The target was zinc finger CCHC domain-containing protein 17, or more exactly the portion of it shown here. The site lay across a set of beta strands and their connecting loops, where exposed aromatic and aliphatic side chains were bordered by lysines and glutamates.

Target sequence: MTQPKEDREPLGGFVASVTEYGAFIKIPGCRKQGLVHKTHMSSCRVDKPSEMVDVGDKVWVKVIGKEMKDDKLKLSLSMKVVNQGTGKDLDPNNVVRGEEEKTHV

Starting binder, a helical minibinder of 93 residues: PSKKEKVFLILERLKNRIERIRKKGKKLSLKEVAKMIEEVLEEIEKRGLEDEFKEASSDFYNELEEDEELENTFFIIWYVGRERAEKAKRALQ

Predicted structure:
Amino acid sequence: MTQPKEDREPLGGFVASVTEYGAFIKIPGCRKQGLVHKTHMSSCRVDKPSEMVDVGDKVWVKVIGKEMKDDKLKLSLSMKVVNQGTGKDLDPNNVVRGEEEKTHV
Amino acid sequence: PSKKEKVFLILERLKNRIERIRKKGKKLSLKEVAKMIEEVLEEIEKRGLEDEFKEASSDFYNELEEDEELENTFFIIWYVGRERAEKAKRALQ
């Protein structure tokens, strides 16, 4: 059962920074950056996020987790559910979810 | 002190350490930040604070001043800390 539907569509964004755990993505129109964890960068195993993306790269993502408290937004993103060449949604039924997604937000 | 307060102390020590290093003009490498994150997560596990960590680290993150480096670091700590707890339940070989 999916809750709010506004975040079901793929979004374009830019890699703002790369870490050992994944990459933070800036989505135009969104003040906060979101995290693509390395397990969500590709359907294949990713050991070094810096081998998959560089700062400034354009990427396609979907929101897989969204938590807001006290005006702070925790935004979890996935690259592996979107075709990076076309932007096509590879998981239209939102089977892939973020960690401990809050369904009542 | 409560377990939640113990988690806050651990997280605040890391925040102060990062701020001190940055004030000296040193740039933290990806590996150095990862090591600091792993040390925090190991301390939480060793002290049995996992149940309080998720909420406490989320609250700590929500109280940070606007500072991209700190926000990203403590977002990772919150995110990975949950993943670590679930992985530990399943990673019995």
């Amino acid at each position: 059962m999916t809750q709010p539907k506004e975040d079901r569509e793929p979004l374009g964004g830019f890699v703002a920074s790369v870490t050992e755990y994944g990459a933070f993505i800036k989505i135009p129109g969104c003040r906060k950056q979101g995290l693509v964890h390395k397990t969500h960068m590709s359907s294949c195993r990713v050991d070094k996020p810096s081998e998959m993306v560089d700062v400034g790269d354009k990427v396609w993502v979907k929101v897989i987790g969204k938590e807001m408290k006290d005006d702070k937004l925790k935004l979890s993103l996935s690259m592996k559910v979107v075709n990076q060449g076309t932007g096509k949604d590879l998981d239209p039924n939102n089977v892939v979810r973020g960690e401990e997604e809050k369904t009542h937000v | 002190p409560s377990k939640k307060e113990k988690v806050f102390l651990i997280l605040e020590r890391l925040k102060n350490r990062i701020e001190r290093i940055r004030k000296k003009g040193k740039k933290l490498s990806l590996k150095e930040v990862a090591k600091m994150i792993e040390e925090v997560l190991e301390e939480i596990e060793k002290r049995g604070l996992e149940d309080e960590f998720k909420e406490a680290s989320s609250d700590f993150y929500n109280e940070l001043e606007e500072d991209e480096e700190l926000e990203n670091t403590f977002f990772i700590i919150w995110y990975v800390g949950r993943e670590r707890a679930e992985k530990a339940k399943r990673a019995l070989q």

All the structures and effects on binding described here were computed, and none was measured at the bench. In the starting model, binder helix 2 sat against target E20 and Y21, helix 3 and the following loop ran past target K72 and K74, and helix 4 lay over target F24 and L35. Each step mutated the best design so far, which I call the reference.

The first step was D59T+R82K. Binder D59, on helix 3, only grazed target K69, while R82, on helix 4, formed a salt bridge with target E100. Compared with the reference, the pair produced about equivalent predicted binding and was not kept. T59 had no lasting contact, and K82 paired with target E99 instead. One salt bridge had apparently been traded for another of similar worth.

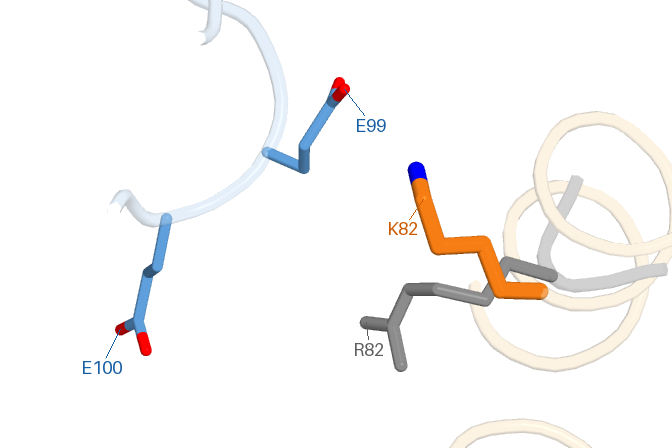
Binder R82K near target E99 and E100, with the old side chain in gray, the new one in orange and target residues in blue. Each close-up shows one of several predicted models, with close polar atoms joined by dashes; only those that persist from model to model count as bonds in the text.

Next came E66D, in the binder loop between helices 3 and 4, where the glutamate had formed a salt bridge with target R31. For binding to the target, the mutation was predicted to be harmful, and it was dropped. D66 paired with target K32 and K72, and although some contacts appeared nearby, binder N62 lost its hydrogen bond to target K74. Since the charge was unchanged, the shorter reach may have drawn the loop into a less favorable arrangement.

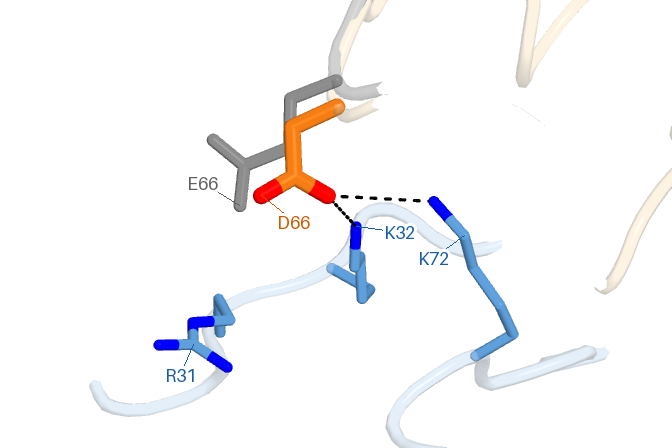
Binder E66D with target R31, K32 and K72.

F75M changed a helix 4 residue in the middle of the interface, whose ring rested against target F24, L35, K74 and L75. Modelled binding went down, and the reference stood. The methionine still reached L35, K74 and L75 but no longer F24, and the hydrogen bond from binder N62 to target K74 again disappeared. A flexible chain probably filled this space less well than a broad, rigid aromatic ring.

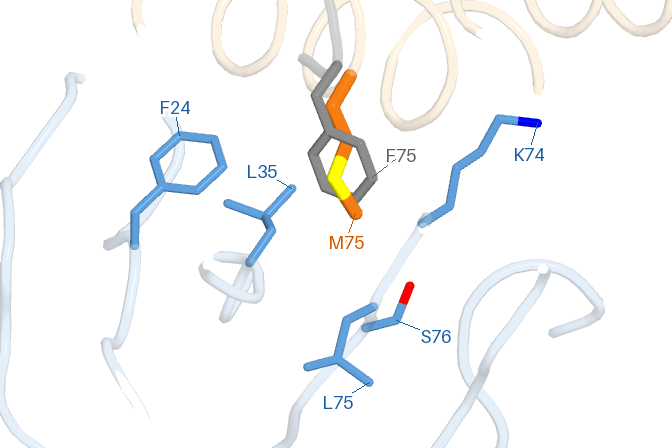
Binder F75M among target F24, L35, K74, L75 and S76.

The following step, F75D+Y79W, changed that same phenylalanine together with binder Y79, which lay one turn along against target L35 and H37. When modelled, the pair appeared to impair binding severely. The binder could no longer be placed on the target with confidence. I suspect the cost of burying a carboxylate on a hydrophobic patch, but the bulkier tryptophan could also have contributed, and neither mutation was tried alone.

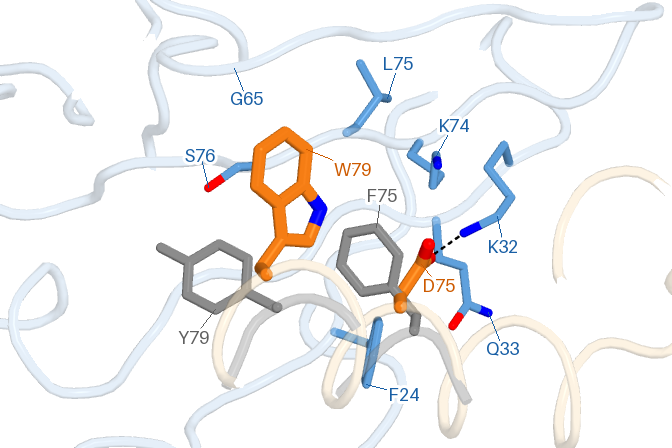
Binder F75D+Y79W, with target residues including F24, K32, Q33, K74 and L75.

I37F was made on helix 2, where the isoleucine leaned on target Y21. Should the binder carry this mutation, the prediction ran, its affinity would fall steeply. No reliable bound arrangement emerged, so there were no new contacts to inspect. A plausible reading was that the phenyl ring did not fit the space between the binder's helices and the target tyrosine.

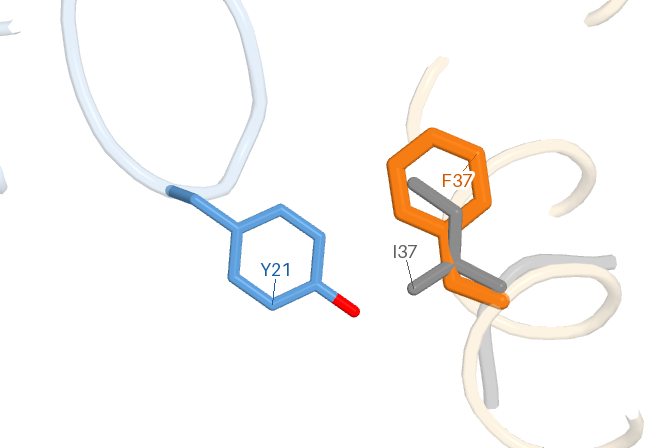
Binder I37F beside target Y21.

Y61F removed the hydroxyl from a helix 3 tyrosine that lay along target K74. According to the structural model, it increased binding, and this design became the reference. F61 touched target K72 as well as K74, and binder E71 also settled against K72. The stem of a lysine is hydrocarbon, and a plain phenyl ring may have nestled against those stems more easily without a hydroxyl that needed water or a partner.

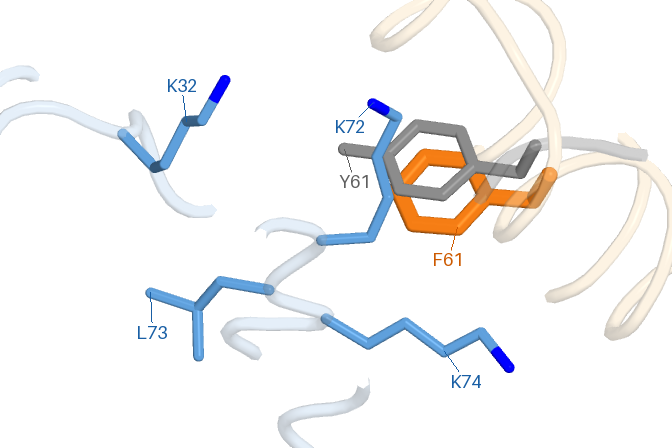
Binder Y61F with target K32, K72, L73 and K74.

On that background, I76T altered a helix 4 residue in contact with target T19, Y21 and F24. Set against the reference, it produced far looser predicted binding. The model gave no trustworthy placement of the binder. Threonine keeps the branched shape of isoleucine but is smaller and polar, so it probably covered the target's aromatic rings poorly while putting a hydroxyl in a greasy spot.

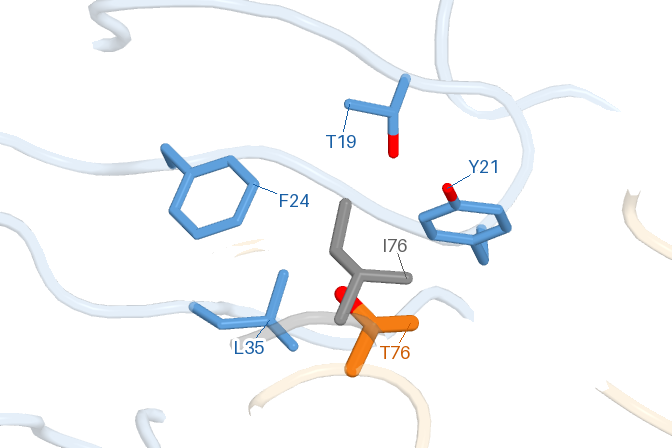
Binder I76T with target T19, Y21, F24 and L35.

E69Q+R82K combined two mutations on helix 4. Binder E69 had no persistent contact with the target, while R82 rested on target E99 and paired with E100. For computed binding the combination was beneficial, and both mutations joined Y61F in the reference. Neither new side chain held a steady contact in this model, and the contacts of binder E68 with target Q33 and binder W78 with target E100 were lost, so the interface did not explain the gain. R82K had changed little alongside D59T, which hinted at E69Q, but the backgrounds differed and the credit could not be assigned.

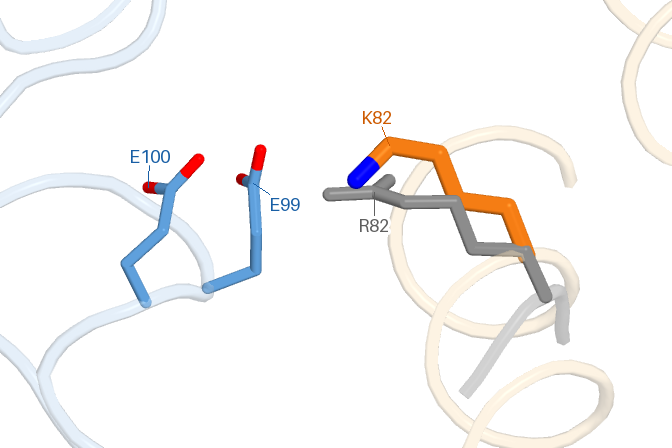
The binder's R82K mutation shown with target E99 and E100.

E68N+R90S touched opposite ends of helix 4. Binder E68 now only brushed target Q33, and R90 had no regular partner on the target. What happened to predicted binding was that it went down sharply, and the pair was discarded. Neither N68 nor S90 engaged the target consistently, leaving no obvious cause among the contacts. Asparagine and serine both favor helices less than the residues they replaced, so a less stable helix 4 was one possibility.

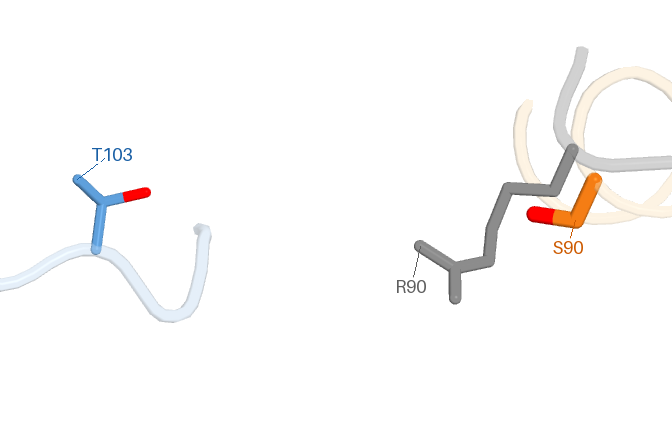
Binder R90S near target T103.

V33I added a methylene group to a helix 2 residue that made no sustained contact with the target. Modelled on the reference, it appeared to leave binding essentially unaffected, and valine was retained. I33 also stayed off the target. Elsewhere, binder L30 reached target T19 and binder E66 came near the similarly charged target D71, shifts that were presumably minor or offsetting.

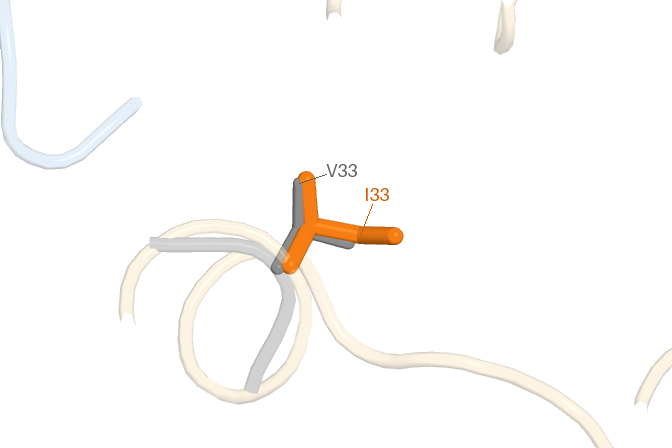
Binder V33I, with no target residue close enough to be drawn.

V80A trimmed a helix 4 valine that sat against target Y21. With alanine there, the binder's affinity was expected to fall a long way. The prediction failed to settle on a convincing complex. The valine had helped binder A34, I37 and I76 enclose the target tyrosine, and removing its methyl groups probably left a gap in that enclosure.

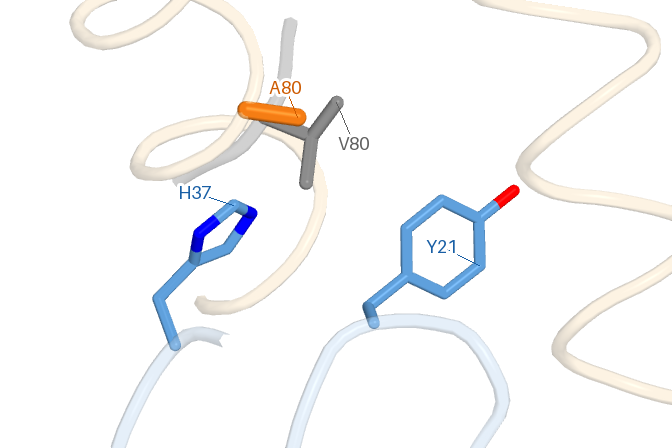
Binder V80A with target Y21 and H37.

K31R exchanged one positive side chain for another on helix 2, where the lysine made only glancing contact with target E20. In the structural model it left binding about where it was, and the reference did not change. The arginine touched E20 just as lightly, which suggested that either residue could serve at this edge of the site.

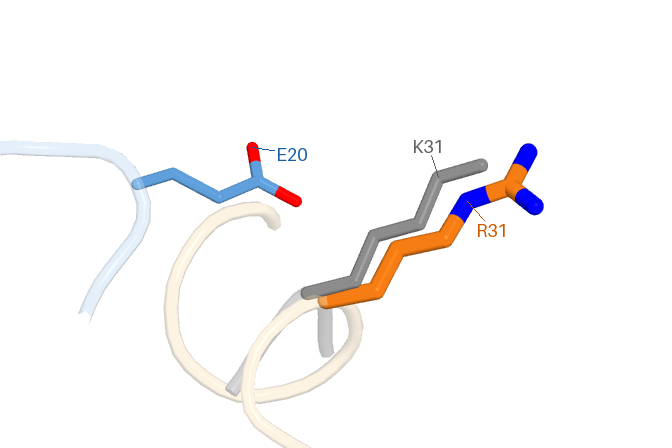
Binder K31R beside target E20.

V80M returned to the valine bordering target Y21, this time with a longer side chain. Relative to the reference, it produced much weaker computed binding. M80 still lay against Y21, but across the interface binder E71 stopped packing against target K72 while binder N62 began to. The extra length may have nudged the whole binder out of position. Taken with the alanine result, this pointed to a space closely matched to valine.

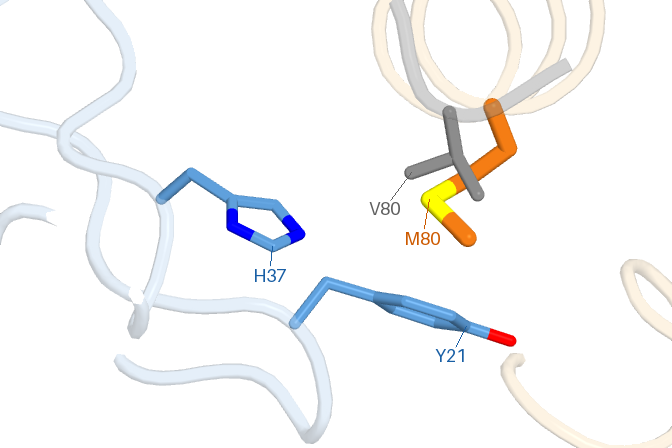
Binder V80M with target Y21 and H37.

L30Q put a polar side chain on helix 2 in place of a leucine that touched target V18. For binding, the mutation was predicted to be beneficial, and it was carried forward into the reference. Q30 lay across both V18 and T19 of the target, and binder E68 regained its hydrogen bond to target Q33, though binder E66 moved close to target D71. Glutamine may have suited this margin of the site because its stem could pack on the strand while its amide stayed in water.

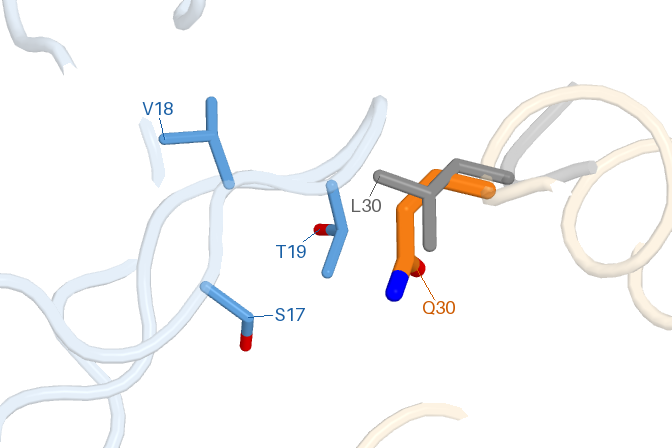
Binder L30Q with target S17, V18 and T19.

T73I changed a helix 4 threonine that had no stable contact with the target. Predicted binding more or less stayed put, and the mutation was not adopted. The isoleucine found no partner either, so the added hydrophobic surface probably pointed where the target could not use it.

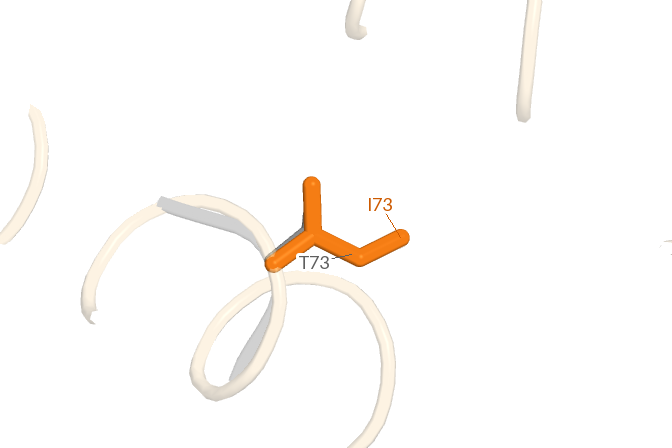
Binder T73I, with no target residue near enough to show.

W78N replaced a helix 4 tryptophan whose ring spanned target E67, K74 and E99. Once modelled, it appeared to impair binding greatly. N78 made a hydrogen bond to K74, but the broad packing was gone, and binder F61 and E71 no longer packed on target L73 and K72, respectively. An exposed hydrogen bond was likely poor compensation for an indole laid across the stems of long charged side chains.

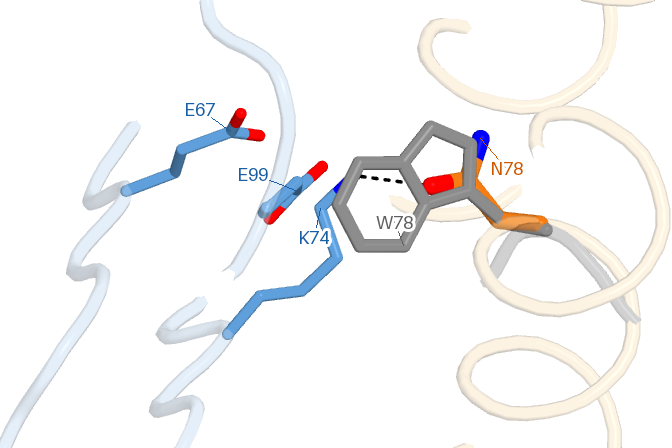
Binder W78N with target E67, K74 and E99.

F75Y added a hydroxyl to the central ring that contacted target F24, L35, K74 and L75. If the binder carried it, affinity was predicted to hold roughly steady, so phenylalanine remained. Y75 kept L35 and K74, gave up F24 and L75, touched target M68 and formed hydrogen bonds to target E67 and S76. The new interactions seemed to balance the lost ones. Methionine had also lost F24 and had fared worse, perhaps because it offered neither a ring nor these hydrogen bonds.

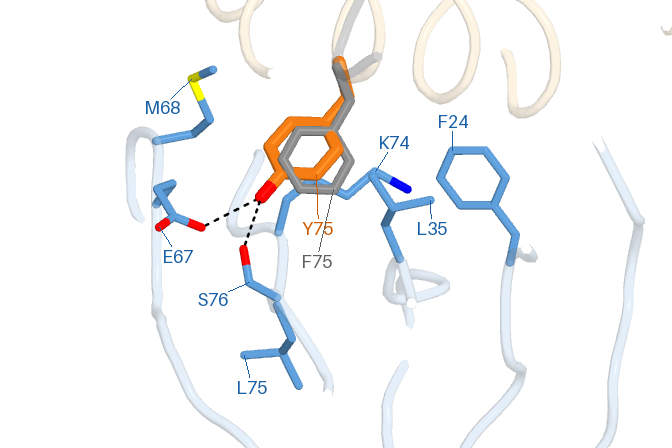
Binder F75Y among target F24, L35, E67, M68, K74, L75 and S76.

The best design overall was therefore L30Q+Y61F+E69Q+R82K. Its predicted binding was far better than that of the starting binder, and its interface was modelled with confidence.

Final sequence: PSKKEKVFLILERLKNRIERIRKKGKKLSQKEVAKMIEEVLEEIEKRGLEDEFKEASSDFFNELEEDEQLENTFFIIWYVGKERAEKAKRALQ

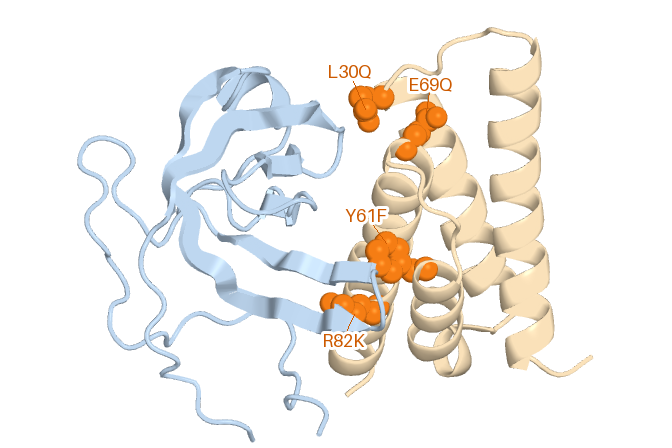
The whole final complex, with the target in pale blue, the binder in pale orange and the side chains that differ from the start as orange spheres.

What the predictions favored, first of all, was a closely fitted hydrophobic cradle for target Y21. Binder A34, I37, I76 and V80 formed it, with E38 adding a hydrogen bond, and branched aliphatic side chains of the original size did best among those tried at 37, 76 and 80. They also favored aromatic rings around target K74: phenylalanine or tyrosine at binder position 75, tryptophan at 78, and phenylalanine over tyrosine at 61. Binder Y79 covered target L35 and H37, though its contribution was never isolated.

At the rim, the models preferred glutamine to leucine at binder position 30, and glutamate to aspartate at 66. In the final complex, binder E66 and E71 paired with target K32, E71 also with K72, and binder K82 with target E99. The substitutions tried at binder positions 31, 33 and 73 made little difference. The things to avoid, on these predictions, were enlarging, shrinking or adding polarity to the residues around target Y21, removing the rings at 75 or 78, and assuming that residues with little contact, such as binder E68 and R90 taken together, could be changed freely.